The target is a HutD/Ves family protein from Micrococcaceae.

Target sequence: MPGSNSSGSTTGAVRSVLYASLLPPVHWKNGGGITREIALAPQGAGYADFDWRLSLADIVESGPFSSLPGVDRHFLMGTKGSLKMIIDGRPRQLALGSRAVFAGEADVAVEVIQGPTRNLNLMTRREVCGGSIEMLQIRAPFLVGAGRGPVAVVVLAGTVELKDGTTLEPFHVLIPGPDEEPVLGHDALVAAVRVWRKPPA

Starting antibody Fv, its heavy (H:) and light (L:) chains each numbered sequentially: VH: EVQLQESGPGLVKPSETLSLTCTVSGDSISYYLWNWIRQPPGRALEWMGYILRSGNTHYSLSLRSRITISRDTSKNQYSLRLSSVTAADTAMYYCALTSWDTFSMDYWGQGTTVTVSS VL: DIVLTQSPSSLSASVGDRVTITCRASESLSSNGLNYLHWFQQKPGKAPKLLIYLASNLQSGVPSRFSGSGSGTDFTLTISSLQPEDFATYYCQQSMFGLYTFGQGTKLEIK

The two are predicted to dock like this:
């Protein structure tokens, strides 16, 4: 009989490693790109009830972003190339490592100057959480897990090595586990994705 | 209990290649950084480089053009090759392991002397 | 290259003395809340032995009279009450940036 809950038998939860390029693509209606969902919370949430959502977007052609009321969007350009992002009529030039933070209600479009590009998008439900994406060079051993540091680490260039010899290449994603774990970089550039809870209103 | 033993020729002629092997015994060496360090007579310790489980290497800048560290996982061994040696390469050579807990060299071999002489 | 400069280069002290050795780095060794500076003891004819790792953590089996402190670019090894077996050369070593370096060493002689 299946009645046993697996909660007691699944101890020792560990980090997850994903290759973002192999995640299921969702093509944009306008044909200008694809989006791949990397992680979200709570697990199983949809667009109406996620607290935060991390995705990888391949932007191939110029076009608008969808409106997402109640959500803040945190954008990091993860590949070489050139984009012009227009946020409520104000243009910004973007290159590898450029960040943009904007409200989901904002009128946003992107013009592809030199593409295609791969871009990280963190969406945070404004009343529940905040977040950030920062590009970092891994110079010293970098600690993840144990309730500190990023919720995800995305390799952008070089490689990142885990204790067991696992090597993460560009657009591999480390989802840290509960235990503190050091990682080492080999000429490594990463995006560190952070999320924090806001106090109830 | 982890133990390290350096082996190789104690005498190398100028312009030739110095070649040493470190044999690691005890527990499996699955999680260490695998270092070579040297110490010329009466002088300070000099870190030469390390290799990781993945095969990735890092070398000191002064030796980068002459050094190769490689490993043979089937034998729990790793090796040092230093090309175009001179008398300045005469030293005690150590292998050592860096743990992921300390990021420092917890385990050392006894060392082996290499003399570069005609 | 990160240069580590130890001070003094040598010293003599008596059993029971408090001894302090410093290590100055050419760049900060602090990152992610940790200090990537380590201390080793080497007796003549022997391999080095790890004493202190990550600036202030005492390695297993090392007597409690040894302690380390510091952050950024400035680090200190202290022996609170010198014993005859502490005659040795002491090295600092950094593990930042994927490249290691050692200080030039401090020779400690007991009077």
């Amino acid at each position: 009989m299946p009645g046993s809950n697996s909660s007691g038998s699944t101890t020792g939860a560990v980090r997850s490693v994903l290759y973002a390029s192999l995640l299921p693509p969702v093509h944009w209606k306008n044909g200008g790109g694809i989006t791949r969902e990397i992680a979200l919370a709570p697990q199983g949430a949809g667009y109406a009830d996620f607290d935060w959502r991390l995705s990888l977007a391949d932007i191939v052609e110029s076009g608008p972003f969808s409106s997402l009321p109640g959500v803040d969007r945190h954008f990091l350009m993860g590949t070489k190339g050139s984009l012009k992002m227009i946020i409520d009529g104000r243009p910004r030039q973007l290159a590898l490592g450029s960040r943009a933070v904007f409200a989901g209600e904002a009128d946003v479009a992107v013009e592809v100057i030199q593409g295609p590009t791969r871009n990280l998008n963190l969406m945070t439900r404004r009343e529940v959480c905040g977040g950030s994406i920062e590009m970092l060079q891994i110079r010293a051993p970098f600690l993840v897990g144990a309730g500190r540091g990023p919720v995800a680490v995305v390799v952008l260039a070089g490689t990142v090595e885990l204790k067991d010899g696992t090597t993460l290449e560009p657009f591999h994603v480390l989802i840290p586990g509960p235990d503190e774990e050091p990682v080492l970089g080999h000429d490594a550039l990463v995006a560190a994705v952070r999320v924090w809870r806001k106090p109830p209103a | 209990e982890v133990q390290l033993q350096e082996s190789g020729p104690g005498l190398v002629k100028p312009s030739e290649t110095l070649s040493l092997t470190c044999t690691v015994s005890g527990d499996s060496i699955s999680y260490y950084l695998w270092n070579w360090i040297r110490q010329p007579p009466g002088r300070a310790l000099e870190w030469m480089g390390y290799i990781l489980r993945s095969g990735n290497t890092h070398y000191s800048l002064s030796l980068r053009s002459r050094i190769t560290i490689s490993r043979d996982t089937s034998k729990n061994q790793y090796s040092l090759r230093l090309s175009s040696v001179t008398a300045a390469d005469t030293a005690m050579y150590y292998c050592a392991l860096t743990s992921w807990d300390t990021f420092s060299m917890d385990y050392w071999g006894q060392g082996t002397t290499v003399t570069v002489s005609s | 290259d990160i240069v580590l400069t130890q001070s003094p280069s040598s010293l003599s002290a008596s059993v029971g003395d408090r001894v302090t050795i410093t290590c100055r780095a050419s760049e900060s060794l602090s990152s992610n809340g940790l200090n990537y500076l380590h201390w080793f003891q080497q007796k003549p004819g022997k391999a080095p032995k790890l004493l202190i790792y990550l600036a202030s953590n005492l390695q297993s089996g090392v007597p409690s009279r040894f302690s380390g402190s510091g952050s950024g670019t400035d680090f200190t090894l202290t022996i609170s009450s010198l014993q005859p077996e502490d005659f040795a050369t002491y090295y600092c070593q950094q593990s930042m940036f994927g490249l290691y370096t050692f200080g030039q060493g401090t020779k400690l002689e007991i009077k």

Every structure and binding effect described here is predicted by computation rather than measured.

## Round 1: L:N32W

What does L:N32W do in CDR-L1? Predicted affinity decreases sharply. L:N32 only grazes the target's P141, F142, L143 and R148, and with tryptophan there the model finds no reliable complex. The large, rigid ring may simply not fit, and the starting design remains the running best.

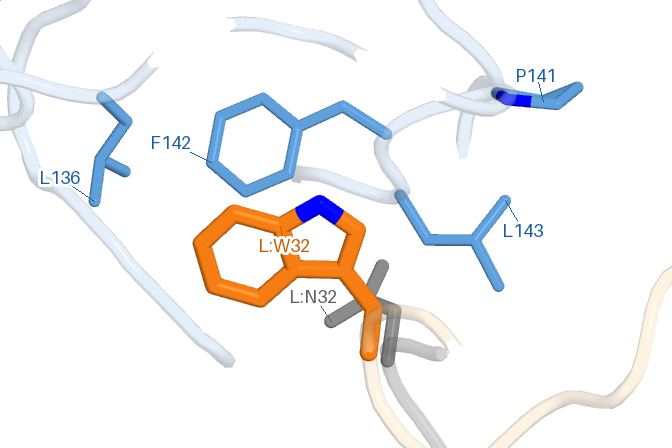
L:N32W beside target L136, P141, F142 and L143, with the old side chain gray, the new one orange and the target's residues blue. Each close-up shows one of several predicted models, with close polar atoms joined by dashes; a bond that most other predictions lack is treated as absent in the text.

## Round 2: L:N32Q and L:Y36I

How does CDR-L1 fare with L:N32Q and L:Y36I together? The pair is predicted to improve binding and becomes the running best. One carbon longer than asparagine, L:Q32 lies against target F142 and L143 and hydrogen-bonds to the L143 backbone, while its own backbone bonds to R148. L:I36 still meets P141 but gives up the tyrosine's A140 contact and its bond to the P141 backbone. The glutamine looks the likelier contributor, though this round cannot separate the swaps.

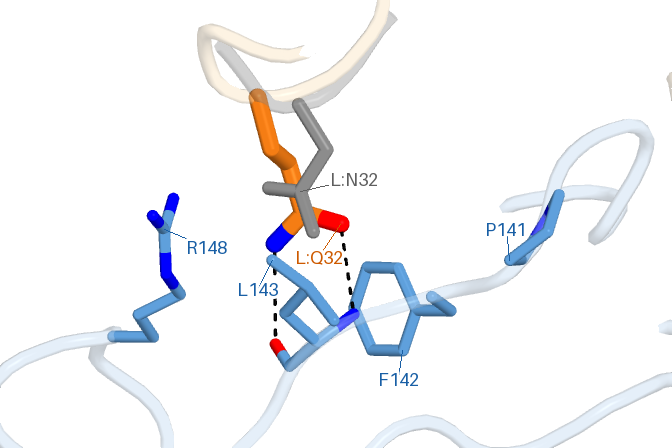
L:N32Q with target P141, F142, L143 and R148.

## Round 3: H:W100E

What follows from H:W100E in CDR-H3? By the model, this variant is far less likely to bind, and it is dropped. H:W100 spreads across target L162, K163, P182, V183 and L184, whereas glutamate yields no dependable pose. Despite the lysine, this patch is mostly nonpolar, so it probably needs broad hydrophobic cover more than a countercharge.

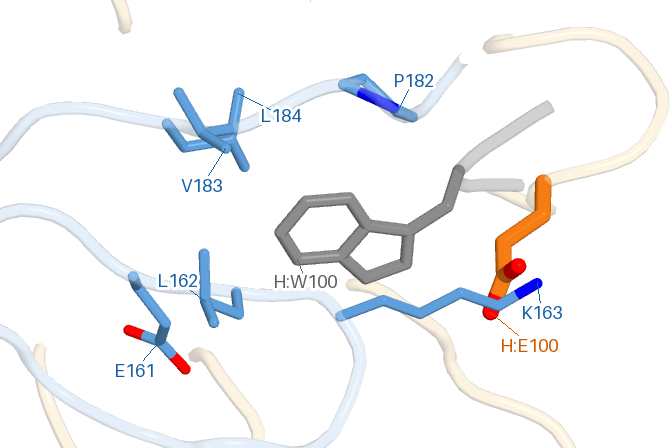
H:W100E, laid onto the earlier design's pose, with target E161, L162, K163, P182, V183 and L184.

## Round 4: L:I36T

Does L:I36T make a difference? It ranks about the same, so isoleucine stays. Both branched side chains rest on target P141. Elsewhere, L:S28, L:S31 and L:M96 pick up contacts with R139, while L:F97 loses its backbone bond to R139 and its contact with L184. The site seems to tolerate a smaller, more polar residue.

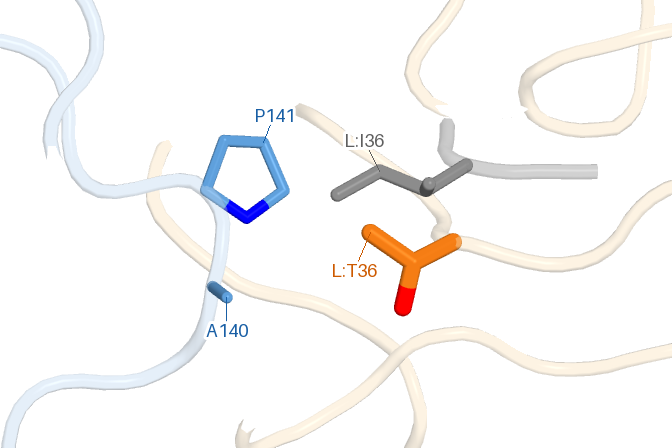
L:I36T with target A140 and P141.

## Round 5: L:M96F and L:F97Y

What about L:M96F with L:F97Y in CDR-L3? Predicted affinity is essentially unchanged, and neither is kept. L:F96 sits on target A140 as the methionine did. L:Y97 leans on R139, without the phenylalanine's backbone bond to that residue or its contacts with A140, L184, G185 and H186. Both swaps could be neutral, or one could mask the other.

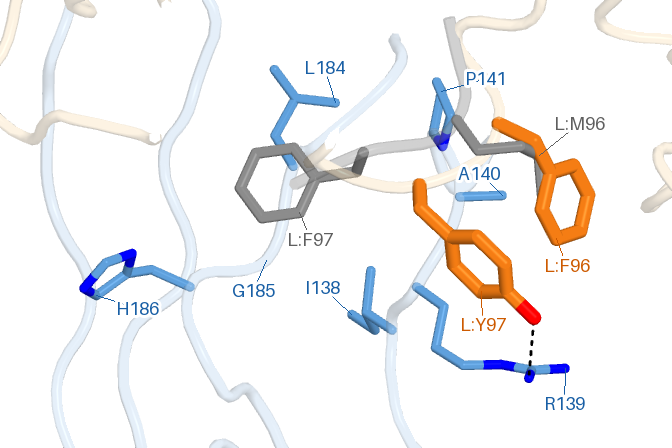
L:M96F and L:F97Y with target R139, A140, L184 and H186.

## Round 6: H:H58Y, L:S31Q, L:L34R and L:I36Y

Where do H:H58Y in CDR-H2 and L:S31Q, L:L34R and L:I36Y in CDR-L1 take the design? Together they are expected to enhance affinity, and all four enter the running best. H:Y58 stays against target H186 but trades the histidine's hydrogen bond there for one to E161. L:Q31 bonds to the P141 backbone, which the short serine hardly reached. L:R34 meets L143 as leucine did, and the restored L:Y36 rests on P141.

The new polar contacts plausibly outweigh what L:F97 loses at R139, L184 and G185, but no single swap can take the credit.

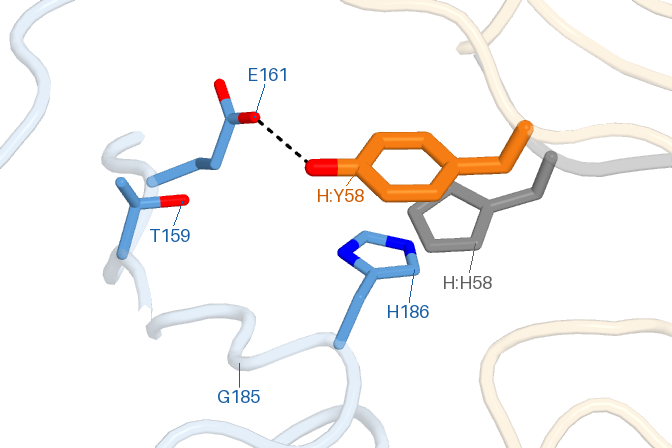
H:H58Y with target T159, E161, G185 and H186.

## Round 7: H:Y31D

How does the model respond to H:Y31D in CDR-H1? It predicts no real change in binding, and tyrosine stays. Either residue lies against target K163. Aspartate could in principle pair with that lysine, but no salt bridge appears, and the ring seems to be dispensable here.

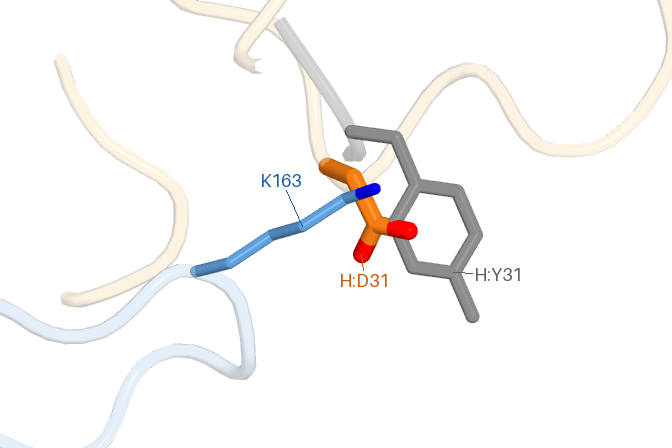
H:Y31D with target K163.

## Round 8: H:F103E

What happens with H:F103E in CDR-H3? It ranks far worse and is set aside. H:F103 covers target P141, P182 and L184, while glutamate only brushes P141 and L143. Hydrogen bonds shift too, with H:Y50 losing H186 and H:N56 losing E161 as others form. As in round 3, the likely cost is replacing an aromatic ring with a charge on a nonpolar surface.

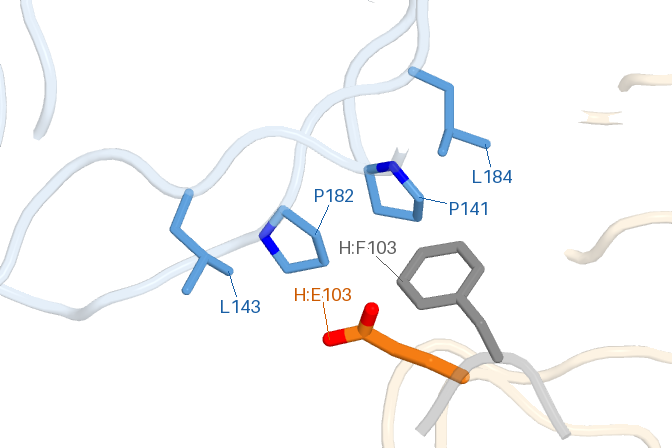
H:F103E with target P141, L143, P182 and L184.

## Round 9: H:R53S

What does CDR-H2 make of H:R53S? The swap is predicted to impair binding, so arginine remains. H:R53 lies along target D164 and G165 and hydrogen-bonds to the D164 backbone. Serine makes no lasting contact, and H:F103 also slips off L184. Length, charge or the hydrogen bond could each be what is missed.

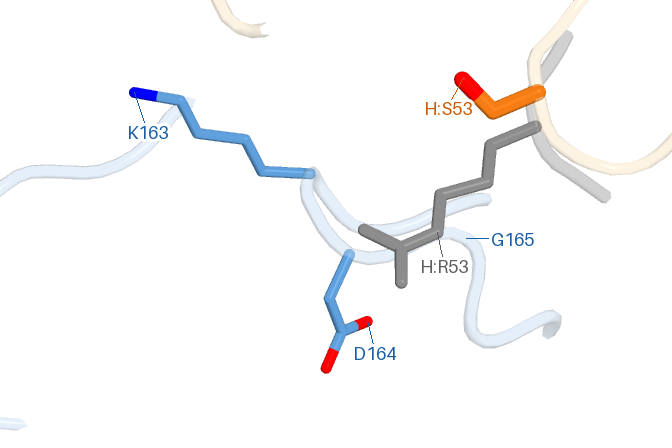
H:R53S with target K163, D164 and G165.

## Round 10: H:R53K

And H:R53K at the same position? Predicted affinity holds about level, leaving the running best as it is. Lysine keeps the contacts with target D164 and G165 without arginine's backbone bond. That bond therefore looks optional, and what probably counts is a long side chain, perhaps helped by a positive charge near the aspartate.

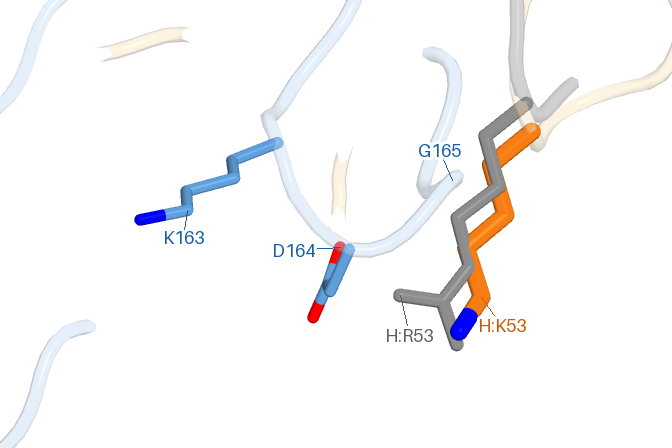
H:R53K with target K163, D164 and G165.

## Round 11: L:M96F

What does L:M96F do on its own? By the model, the variant is more likely to bind, and it becomes the running best. In this background methionine only skims target R139, A140 and P141, whereas the phenyl ring settles on R139 and A140. L:Q31 gains A140, L:F97 gains H186 and L:Y36 recovers its bond to the P141 backbone, although L:R34 leaves L143.

The flat, rigid ring may seat the light chain better on this loop. Round 5 had both a partner swap and a different background, so either could explain the contrast.

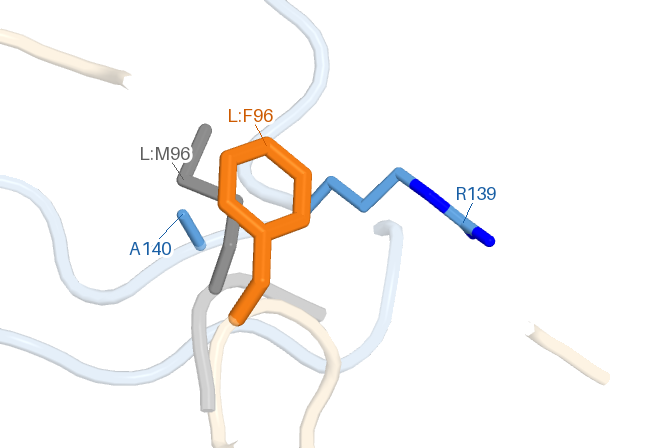
L:M96F with target R139 and A140.

## Round 12: L:Q32L

How does L:Q32L compare? Predicted affinity decreases, and glutamine is retained. L:Q32 lies on target F142 and L143 and bonds to the L143 backbone, but leucine holds no stable contact. The salt bridge from H:D101 to target K163 also disappears. With neither leucine nor tryptophan favored beside these nonpolar residues, the position seems to need glutamine's reach and hydrogen-bonding tip.

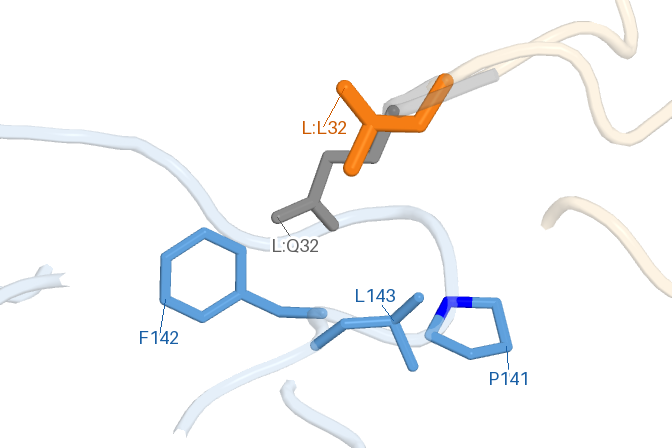
L:Q32L with target P141, F142 and L143.

## Round 13: H:D101G

What comes of H:D101G in CDR-H3? It is expected to reduce affinity and is not kept. H:D101 forms a salt bridge with target K163, and glycine has no side chain to replace it. The lost charge pair is the simplest explanation, though glycine may also loosen the loop.

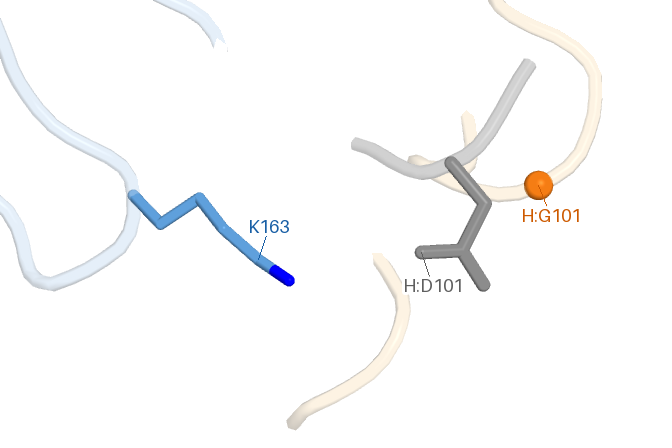
H:D101G with target K163.

## Round 14: L:F97Y

What is the effect of L:F97Y alone? The design ranks level with the running best, which keeps phenylalanine. Both rings touch target R139 and D187, with tyrosine adding a hydrogen bond to D187 and losing H186. Next door, L:F96 gains a backbone bond to A140 but leaves R139. These exchanges appear to cancel out.

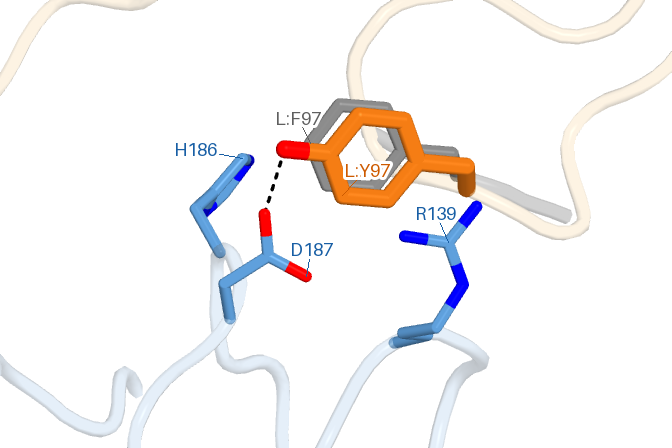
L:F97Y with target R139, H186 and D187.

## Round 15: H:L52K and H:R53F

How do H:L52K and H:R53F act together in CDR-H2? They are predicted to impair binding severely, and both are discarded. H:K52 lies against target E161 as leucine did, with no salt bridge. H:F53 touches D164 but loses G165 and the backbone bond. H:Y50 also comes away from H186, and new light-chain contacts with A140 and L143 apparently fail to compensate. Losing the long, basic residue at H:53 fits rounds 9 and 10, but the lysine at H:52 may share the blame.

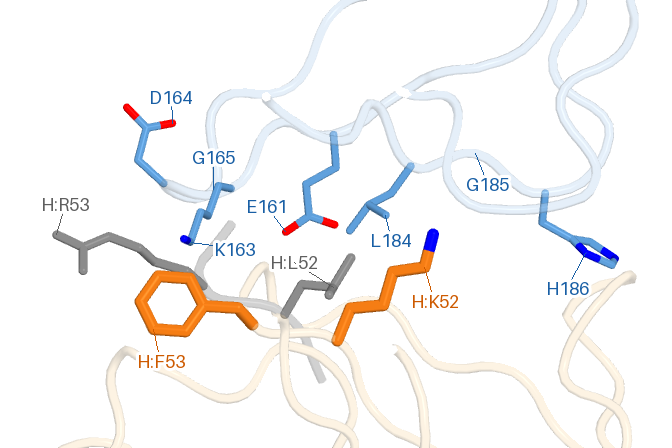
H:L52K and H:R53F with target E161, D164, G165 and H186.

## Round 16: H:N56S and L:G98H

What if H:N56S in CDR-H2 is paired with L:G98H in CDR-L3? Expected affinity stays much the same, and neither swap is adopted. H:S56 keeps a hydrogen bond to target E161 but loses asparagine's bond to T167. L:H98 rests on H186, which glycine scarcely approached, yet H:Y50 and L:F97 no longer lie against that histidine, and H:Y58 loses its E161 bond. The new contact may merely displace existing ones.

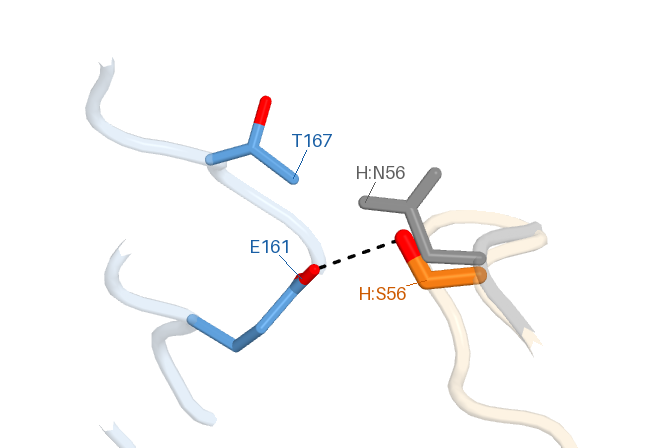
H:N56S with target E161 and T167.

## Round 17: H:F103W

What does H:F103W bring to CDR-H3? It ranks worse, so phenylalanine stays. Both rings cover target P141, P182 and L184, so those contacts do not explain the result. L:R34 regains L143, but H:D101 loses its salt bridge to K163, hinting that the larger ring nudges the loop out of place.

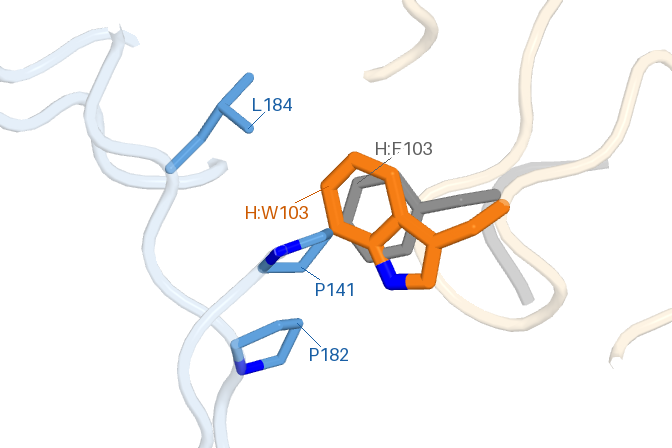
H:F103W with target P141, P182 and L184.

## The resulting design

The overall best is the round 11 design, carrying H:H58Y, L:S31Q, L:N32Q, L:L34R and L:M96F, with L:Y36 back as it began. It ranks far better than the start, and its interface is predicted with confidence.

Final sequence: VH: EVQLQESGPGLVKPSETLSLTCTVSGDSISYYLWNWIRQPPGRALEWMGYILRSGNTYYSLSLRSRITISRDTSKNQYSLRLSSVTAADTAMYYCALTSWDTFSMDYWGQGTTVTVSS VL: DIVLTQSPSSLSASVGDRVTITCRASESLSQQGRNYLHWFQQKPGKAPKLLIYLASNLQSGVPSRFSGSGSGTDFTLTISSLQPEDFATYYCQQSFFGLYTFGQGTKLEIK

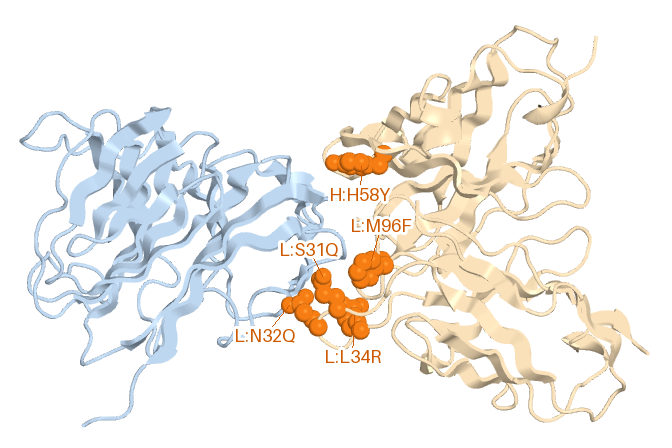
The whole final complex, with the target pale blue, the binder pale orange and the side chains that differ from the start as orange spheres.

## What this target wants

The predictions favor aromatic cover on the target's nonpolar patch around P141, L162, P182 and L184, with tryptophan at H:100 and phenylalanine at H:103. Beside these, they favor aspartate at H:101 to pair with target K163, and arginine or lysine at H:53 to reach D164 and G165.

Along the target's R139 to L143 stretch, they favor phenylalanine at L:96 and a glutamine at L:32 that can bond to the backbone. L:Q31 adds another backbone bond, and H:Y58 joins H:S54 and H:N56 in bonding to target E161, though none of these is tested alone. H:31, L:36 and L:97 tolerate the alternatives tried.

The model disfavors glutamate at H:100 or H:103, tryptophan at H:103 or L:32, leucine at L:32, serine at H:53, glycine at H:101, and H:L52K combined with H:R53F.